Target, an ASCH domain-containing protein from leotiomyceta: MSFIDSYFQPLKEDSGRQRLSRSRSPSRREGERTRDRAASRNTMRSARTLTKSDAILPMREPYMQQIVTGEKTYEFRKYCLKQSVKRIWFYSTAPQSSIEYICEILPARTRNPGDLALEEDGLGNKEFNTRHKDWEGYDFAYKILAVYRIEKPIALNDLRDDHGMRSAPRGLVYAPQSLLEFVEWQKQSKLR

Starting nanobody, numbered sequentially along the chain: DVQLVESGGGLVQAGGSLRLSCAASGFTSSSYSGYWGRQAPGKGREWVSGINKDGKFIYYADSVKGRFTISRDNAKNTLYLQMNNLKPEDTALYYCARLEPPPPPKEYWGQGTQVTVSS

In silico complex, binder last:
């Protein structure tokens, strides 16, 4: 049985499904948007509490340990997280099948003309900067600011039973509010 | 063609020691991270230890910290795992792996060497 057969998918690129017009209402919205947004702002004051601050991404071992040890200073992905995202909760795929690490991040760095190069102090940073051919599509780099180890890993069964996740994360999932409320930050170990 | 070959497994009594080796051939670069993994009968696979290309970053699974030491000799293209104070629960098929840096990383695996620890 191959060790490689475990649930490994460095996040499959789903950015091609980001169709602006597919999920949008008609353009008449512009005038309606101005008025409705003013009214929506008054009645949707709680909308700011729905800002996505935390994302869940799958990660398999041993690649998570590269982040934990500091060998890897940026996480590279083919898609852009919402700029409001400040933390990634890494779901360790089988056999761990749990969330054990949470990382604080900065919004994506990119490599468009005029963008500053990444510090070349971590695994893959030079290859990102030079557009190495095997890095095609990995256009978003998230600097790792801090790594926390959760005192008690959150198992897949608990994610399903207590937090409404129907299946193991296979790509980007924004963390549900119940999960955010579950973690007592003062109890978690900051590793770096 | 590239190849990883593990050796040094065997039968040992609890409390004993073994040193595993992983000889690499056919690779053109030493720019890789080396890893040891294991699979016990009836259990899932687990990663045991890893070491980066220049030895500056090393990790161990909690279950082996303080007992196992990973090292590498780049001149010989060889990865080592020194296993001390072996326990029956260390019984497993031990695999070496080489991960090369471009994402997704290129992964190369050996066929494994059996370690059996008797009580």
């Amino acid at each position: 049985m191959s060790f490689i057969d475990s649930y490994f998918q460095p996040l499959k690129e789903d950015s091609g499904r980001q169709r602006l017009s597919r999920s949008r209402s008609p353009s008449r919205r512009e005038g309606e948007r101005t008025r409705d947004r003013a009214a929506s702002r008054n009645t949707m004051r709680s909308a700011r509490t729905l800002t996505k601050s935390d994302a869940i991404l799958p990660m398999r071992e041993p690649y998570m340990q590269q982040i934990v040890t500091g060998e890897k200073t940026y996480e590279f992905r083919k898609y852009c997280l919402k700029q409001s995202v400040k933390r990634i909760w890494f779901y360790s795929t089988a056999p761990q099948s749990s969330i054990e690490y949470i990382c604080e991040i900065l919004p994506a760095r990119t490599r468009n003309p005029g963008d500053l190069a990444l510090e070349e102090d971590g695994l893959g940073n030079k290859e990102f900067n030079t557009r190495h051919k095997d890095w095609e599509g990995y256009d978003f780099a998230y600097k790792i600011l801090a790594v926390y180890r959760i005192e008690k890993p959150i198992a897949l069964n608990d994610l399903r039973d207590d937090h409404g996740m129907r299946s193991a994360p296979r790509g980007l999932v924004y963390a549900p509010q119940s999960l955010l409320e579950f973690v007592e930050w003062q109890k978690q170990s900051k590793l770096r | 063609d590239v190849q990883l070959v593990e050796s040094g497994g065997g039968l040992v009594q609890a409390g004993g020691s073994l040193r595993l080796s992983c000889a690499a051939s056919g690779f053109t670069s030493s720019s890789y991270s080396g890893y040891w993994g294991r699979q016990a009968p009836g259990k899932g696979r687990e990663w045991v230890s890893g070491i980066n290309k220049d030895g500056k970053f090393i990790y161990y699974a909690d279950s082996v910290k303080g007992r196992f030491t990973i090292s590498r000799d780049n001149a010989k293209n060889t990865l080592y795992l020194q296993m001390n104070n072996l326990k029956p629960e260390d019984t497993a098929l031990y695999y070496c792996a080489r991960l090369e840096p471009p994402p997704p990383p290129k992964e190369y695996w050996g066929q494994g060497t059996q370690v059996t620890v008797s009580s």

All structures and effects here are computed rather than measured, with each outcome resting on how a predicted interface scores.

## Variant 1

The mutation p.Phe57Ser, in CDR2 of the binder, has a strongly negative predicted effect. In the starting design, the Phe57 ring lies against target Thr69, Gly70 and Glu71, where a helix runs into a loop. With serine, the nanobody cannot be placed reliably, probably because so small a side chain leaves this surface uncovered. The starting design remains the current lead.

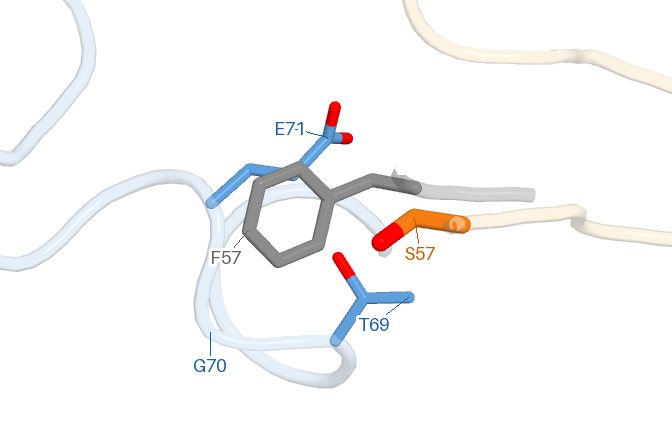
Close-up of p.Phe57Ser with target Thr69, Gly70 and Glu71, showing the old side chain in gray, the new one in orange and target residues in blue. Each close-up shows one of several predicted models, with close polar atoms joined by dashes; the text counts only contacts that most of the models share.

## Variant 2

With p.Tyr32Ser + p.Phe57Tyr + p.Glu107Asp, one mutation in each CDR, predicted affinity is far lower. Binder Tyr32 has no stable contact to lose, and tyrosine preserves the ring at position 57. Binder Glu107, however, forms a salt bridge with target Arg60, hydrogen-bonds to target Tyr63 and rests against target Ile4. The shorter aspartate may fall short of these partners, but the binding mode is uncertain and no single mutation can be blamed.

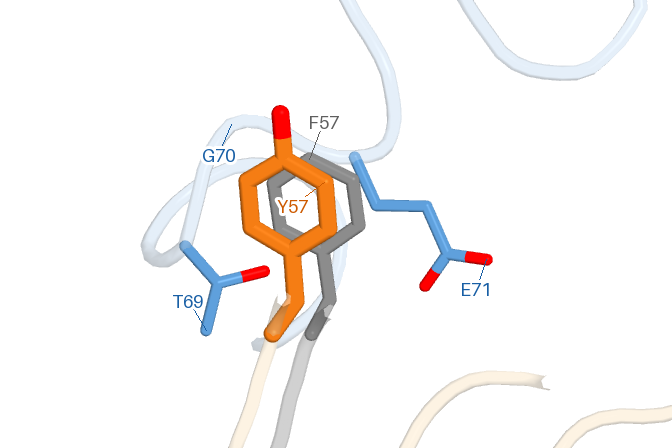
The p.Phe57Tyr mutation beside target Thr69, Gly70 and Glu71.

## Variant 3

The pair p.Ile58Leu + p.Glu107Asp is inferior to the current lead by the score. Binder Ile58, in CDR2, only grazes target Thr69, and the variant yields no dependable pose. Two unfavorable variants now share Asp107, which suggests that keeping the negative charge is not enough without glutamate's reach, although neither tests it alone.

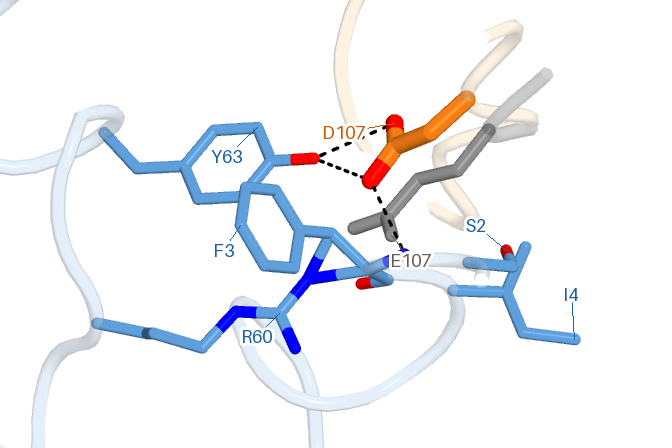
The p.Glu107Asp mutation with target Ser2, Phe3, Ile4, Arg60 and Tyr63.

## Variant 4

In CDR2, p.Asn52Arg + p.Ile58Gln leaves predicted affinity about unchanged. Arg52 lies against target Glu71 as asparagine does, with no salt bridge despite the opposite charges, and Gln58 makes no consistent contact. The nanobody shifts, and its Phe57 loses touch with target Gly70 and Glu71. Neither mutation is kept.

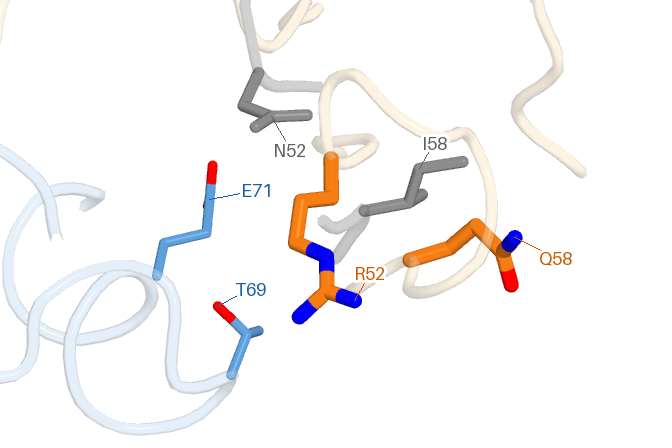
The p.Asn52Arg and p.Ile58Gln mutations with target Thr69 and Glu71.

## Variant 5

With p.Phe57Tyr + p.Pro101Val, the modelled interface deteriorates. The pose moves, yet binder Tyr57 still covers target Thr69, Gly70 and Glu71, and Val101 in CDR3 meets target Leu123 as the proline does. These contacts do not explain the decline, though removing a proline may loosen the loop. The starting design is still the current lead.

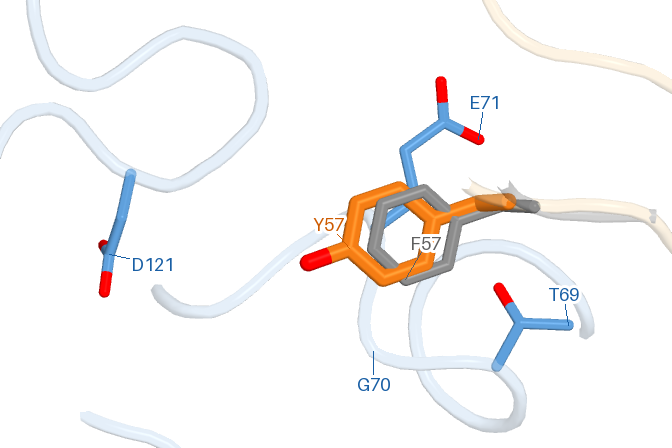
The p.Phe57Tyr mutation with target Thr69, Gly70, Glu71 and Asp121.

## Variant 6

The predicted effect of p.Asp54Asn + p.Pro105Ser is positive. Binder position 54, in CDR2, has no lasting target contact in either form, while position 105, in CDR3, sits against target Tyr63 in both. The pose adjusts, perhaps in response to the lost negative charge or a more flexible backbone, but the contacts offer no clear cause. Both mutations enter the current lead.

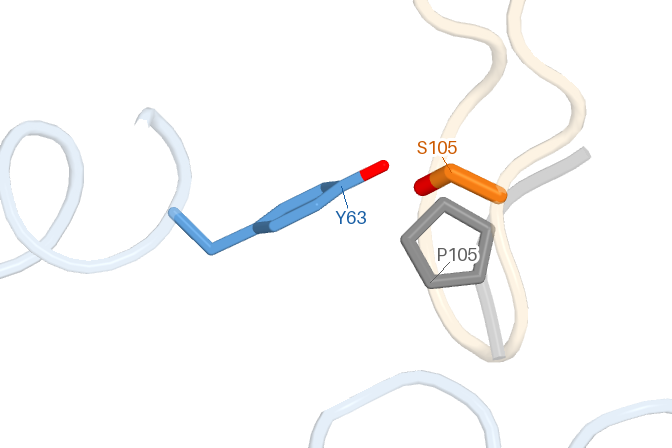
The p.Pro105Ser mutation next to target Tyr63.

## Variant 7

Combining p.Tyr35Ala + p.Phe57Arg + p.Pro103Trp makes predicted affinity much lower. In the current lead, Tyr35 of CDR1 rests on target Pro62, and Pro103 of CDR3 fits against target Trp135 and Tyr138. The variant removes the contacting aromatic rings at binder positions 35 and 57 and puts a bulky one in place of a compact proline. No reliable pose emerges. Losing Phe57 is costly in variant 1, but all three mutations may contribute here.

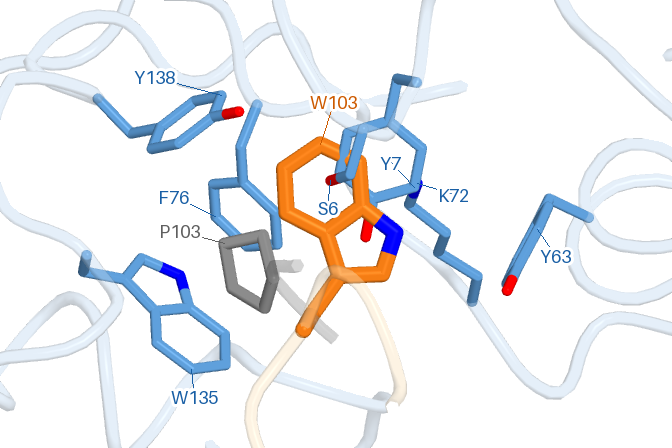
The p.Pro103Trp mutation, overlaid on the earlier design's pose, with target residues including Tyr63, Phe76, Trp135 and Tyr138.

## Variant 8

On its own, p.Asn52Ser improves the modelled interface. This CDR2 position touches target Glu71 before and after, and the only addition elsewhere is an ordinarily unfavorable approach of binder Lys65 to the likewise positive target Arg149. The contacts therefore leave the gain unexplained, although a small side chain may fit more easily beside target Glu71 than asparagine or arginine does. Ser52 is carried forward.

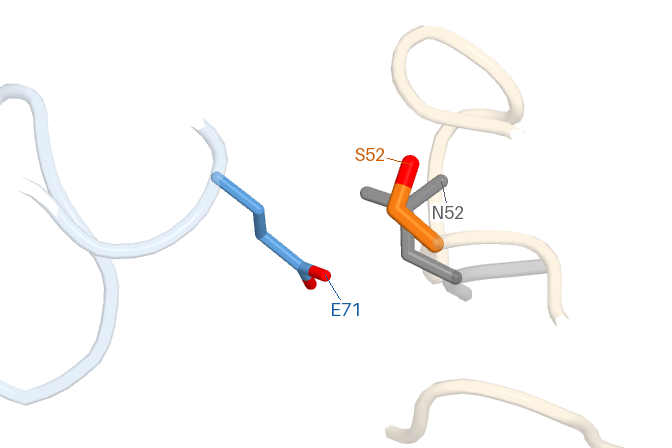
The p.Asn52Ser mutation beside target Glu71.

## Variant 9

Tested alone, p.Phe57Tyr has an essentially neutral predicted effect. Despite a shift in pose, the tyrosine covers the same target residues, Thr69, Gly70 and Glu71. Set against the serine result, this suggests that the ring matters and the added hydroxyl does little. It also points toward the accompanying mutations in variants 2 and 5, though those have a different background. The current lead keeps Phe57.

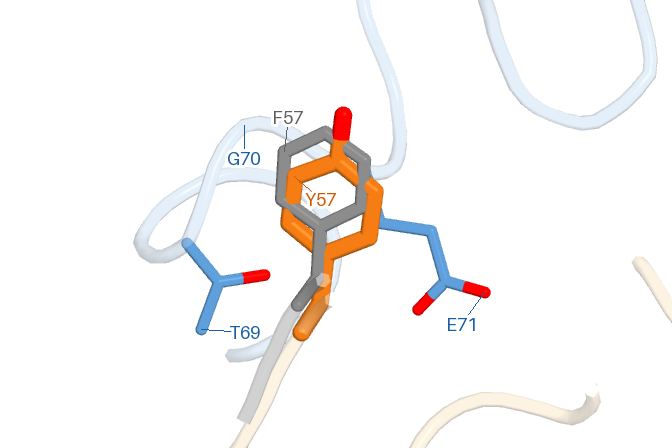
Target Thr69, Gly70 and Glu71 around the p.Phe57Tyr mutation.

## Variant 10

For p.Gly34Met + p.Pro104Val, predicted affinity is higher. Neither original residue contacts the target consistently; Met34 in CDR1 still does not, and Val104 in CDR3 only brushes target Tyr63. Nearby, however, backbone hydrogen bonds form between binder Ser105 and target Arg60, and between binder Lys106 and target Tyr63. Binder Tyr35 loses its hydrogen bond to target Gln66, and binder Pro101 leaves target Leu123. The benefit seems indirect, possibly through loop shape, and both mutations join the current lead.

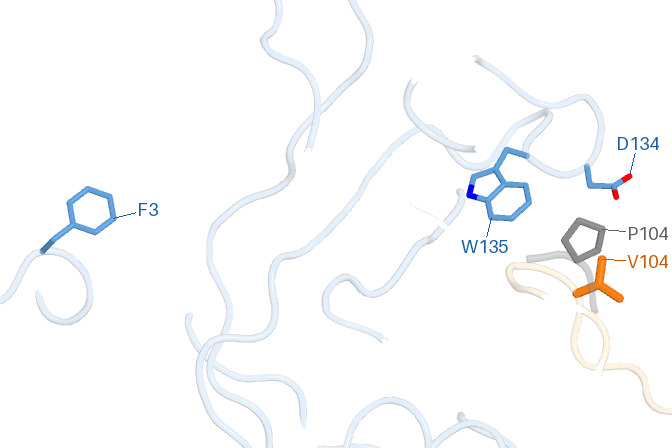
The p.Pro104Val mutation with target Phe3, Asp134 and Trp135.

## Variant 11

The CDR3 mutation p.Glu100Gly is about level with the current lead by the score. Either residue makes only glancing contact with target Tyr63. As the pose changes, binder Trp47 and Tyr59 gain contact with target Gln65 and Thr69, respectively, while the hydrogen bonds from binder Trp47 to target Glu61 and from binder Lys106 to target Tyr63 disappear. The glutamate side chain appears to contribute little, but glycine is not adopted.

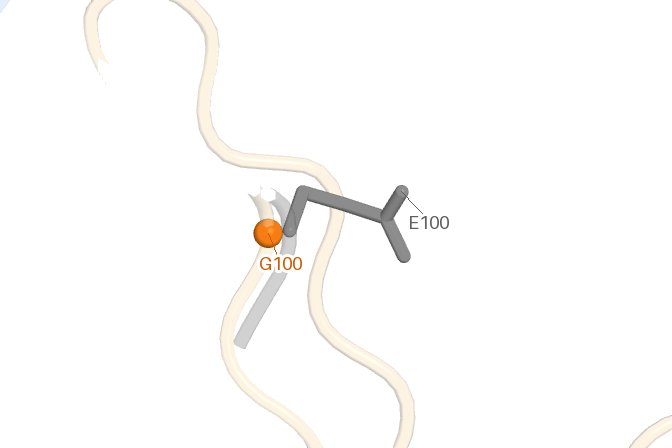
The p.Glu100Gly mutation, with the old binder overlaid on the new pose and no target residue near enough to draw.

## Variant 12

With p.Phe57Tyr + p.Ser105Pro, the modelled interface holds roughly steady. Tyr57 again preserves the contacts with target Thr69, Gly70 and Glu71. The restored Pro105 keeps both the packing against target Tyr63 and the backbone hydrogen bond to target Arg60, so neither seems to require serine. The current lead is unchanged.

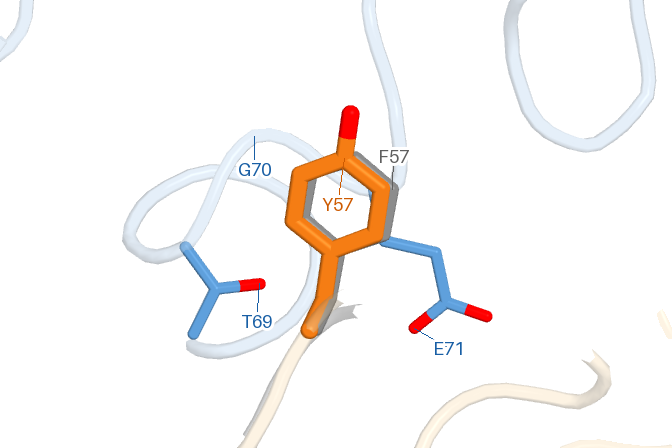
The p.Phe57Tyr mutation alongside target Thr69, Gly70 and Glu71.

## Variant 13

The combination p.Ser33Arg + p.Pro103Phe + p.Ser105Gln has a negative predicted effect. In CDR1, Arg33 replaces serine's hydrogen bond to target Glu71 with a salt bridge and also reaches target Leu123. Binder Phe103 retains target Trp135 and Tyr138 but loses Asp134, and binder Gln105 trades target Arg60 and Tyr63 for Asp5. In the altered pose, binder Ser52 also separates from target Glu71. The larger side chains may together displace more than the salt bridge repays, and none is kept.

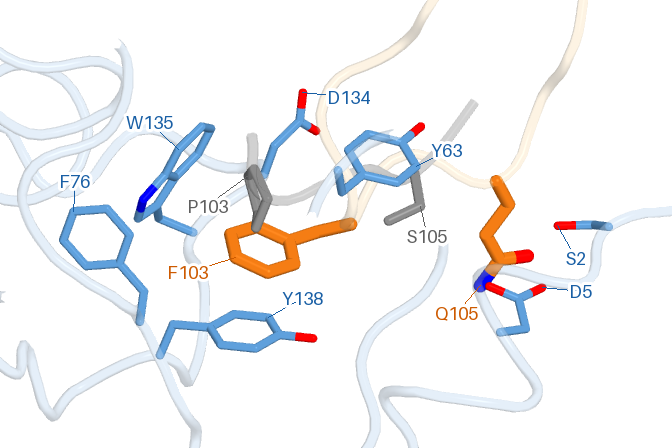
The p.Pro103Phe and p.Ser105Gln mutations with target residues including Asp5, Tyr63, Asp134, Trp135 and Tyr138.

## Variant 14

By the score, p.Ile58Ser + p.Pro102Ile + p.Ser105Pro is superior to the current lead. Ser58, like isoleucine, just skims target Thr69. In CDR3, Pro102 touches target Lys72, Phe76, Leu123 and Trp135, whereas Ile102 settles against target Phe76, Trp135 and Tyr138, an aromatic patch suited to a branched hydrophobic side chain. Binder position 105 moves from target Arg60 and Tyr63 to Ser2.

The nanobody repositions, and its Tyr59 gains contact with target Thr69 and a hydrogen bond to target Glu71, while its Pro103 leaves target Trp135 and its Trp47 and Lys106 lose hydrogen bonds. Ile102 is a plausible contributor, but its effect is not isolated. All three mutations are carried forward.

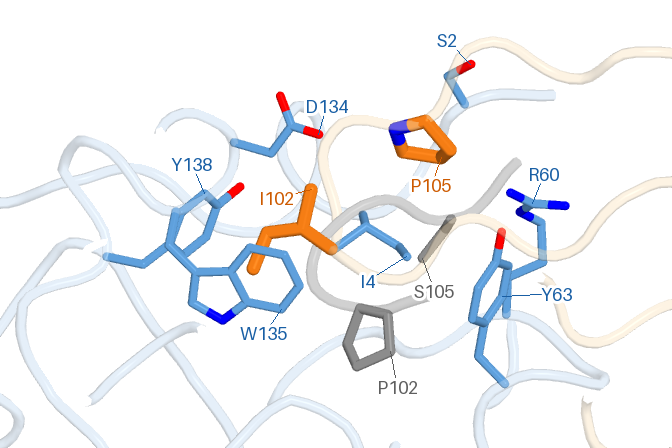
The p.Pro102Ile and p.Ser105Pro mutations with target residues including Ser2, Arg60, Tyr63, Trp135 and Tyr138.

## Variant 15

Under p.Leu99Pro + p.Pro103Ala + p.Glu107Phe, all in CDR3, the modelled interface deteriorates sharply. In the current lead, Leu99 lies against target Pro62 and Tyr63, Pro103 meets target Ile4, and Glu107 pairs with target Arg60. Phenylalanine cannot form that salt bridge, and proline at position 99 may distort the base of the loop. These remain inferences, since the variant has no trustworthy pose, and it is set aside.

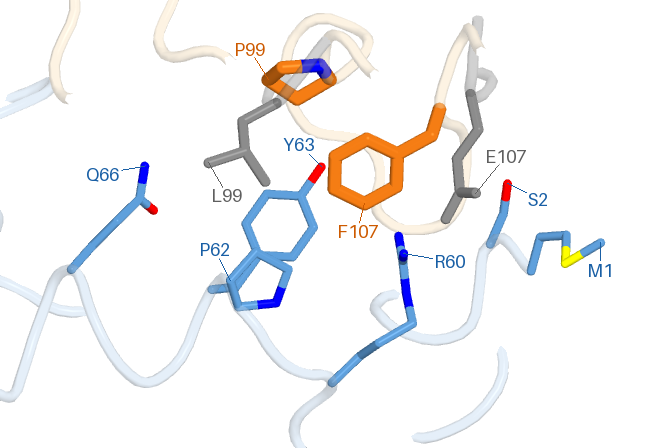
The p.Glu107Phe and p.Leu99Pro mutations, overlaid on the earlier design's pose, with target residues including Arg60, Pro62 and Tyr63.

## Variant 16

With p.Leu99Ser + p.Ile102Thr + p.Val104Pro, predicted affinity is far lower. Binder Ser99 only grazes target Pro62 and Gln66, giving up leucine's packing against target Pro62 and Tyr63. Binder Thr102 keeps target Phe76 and Tyr138 and makes a backbone hydrogen bond to target Trp135, which binder Pro104 also touches. The pose shifts, and binder Phe57 loses target Gly70 and Glu71. Reduced hydrophobic packing in CDR3 is a likely cause, though the mutations cannot be separated. The current lead stands.

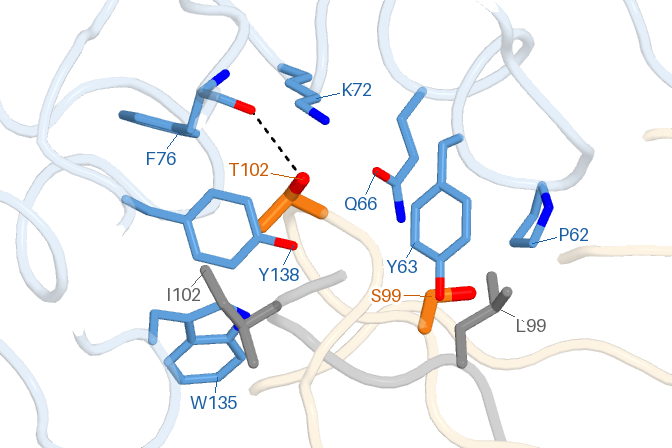
The p.Ile102Thr and p.Leu99Ser mutations with target residues including Pro62, Tyr63, Gln66, Phe76, Trp135 and Tyr138.

## Final design

Variant 14 is the best overall, with far higher predicted affinity than the start and a confidently modelled interface. It carries p.Gly34Met + p.Asn52Ser + p.Asp54Asn + p.Ile58Ser + p.Pro102Ile + p.Pro104Val, with position 105 back at its original proline.

Final sequence: DVQLVESGGGLVQAGGSLRLSCAASGFTSSSYSMYWGRQAPGKGREWVSGISKNGKFSYYADSVKGRFTISRDNAKNTLYLQMNNLKPEDTALYYCARLEPIPVPKEYWGQGTQVTVSS

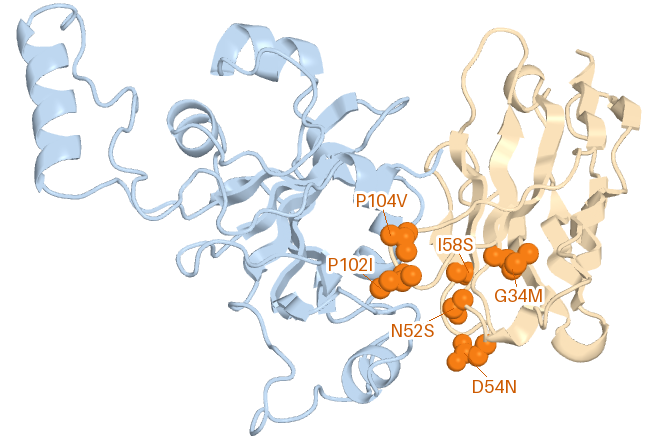
The whole final complex, with the target in pale blue, the binder in pale orange and side chains that differ from the start as orange spheres.

## What the predictions favor

Along the target stretch from Glu61 to Glu71, the predictions favor an aromatic binder surface. The clearest case is binder position 57, where phenylalanine or tyrosine covers target Thr69, Gly70 and Glu71. Binder Tyr35, Tyr59 and framework Trp47 gather around target Pro62, though none is tested alone. Near target Glu71, small polar side chains appear to suit the binder: Ser33 donates a hydrogen bond, and Ser52 is the only gain traced to a single mutation.

In CDR3, the favored design places Leu99 against target Pro62 and Tyr63, the hydrophobic Ile102 against target Phe76, Trp135 and Tyr138, and Glu107 within salt-bridge reach of target Arg60. The evidence for each comes from combined mutations. Binder framework Asp62 adds a salt bridge to target Arg149, while binder position 100 tolerates glycine and position 105 accepts serine or proline.

The predictions argue against removing the ring at binder position 57 and, less directly, against proline or serine at 99, a shorter or uncharged residue at 107, and bulky aromatics at 103. They favor keeping the aromatic and hydrophobic packing intact, with a full-length glutamate facing target Arg60.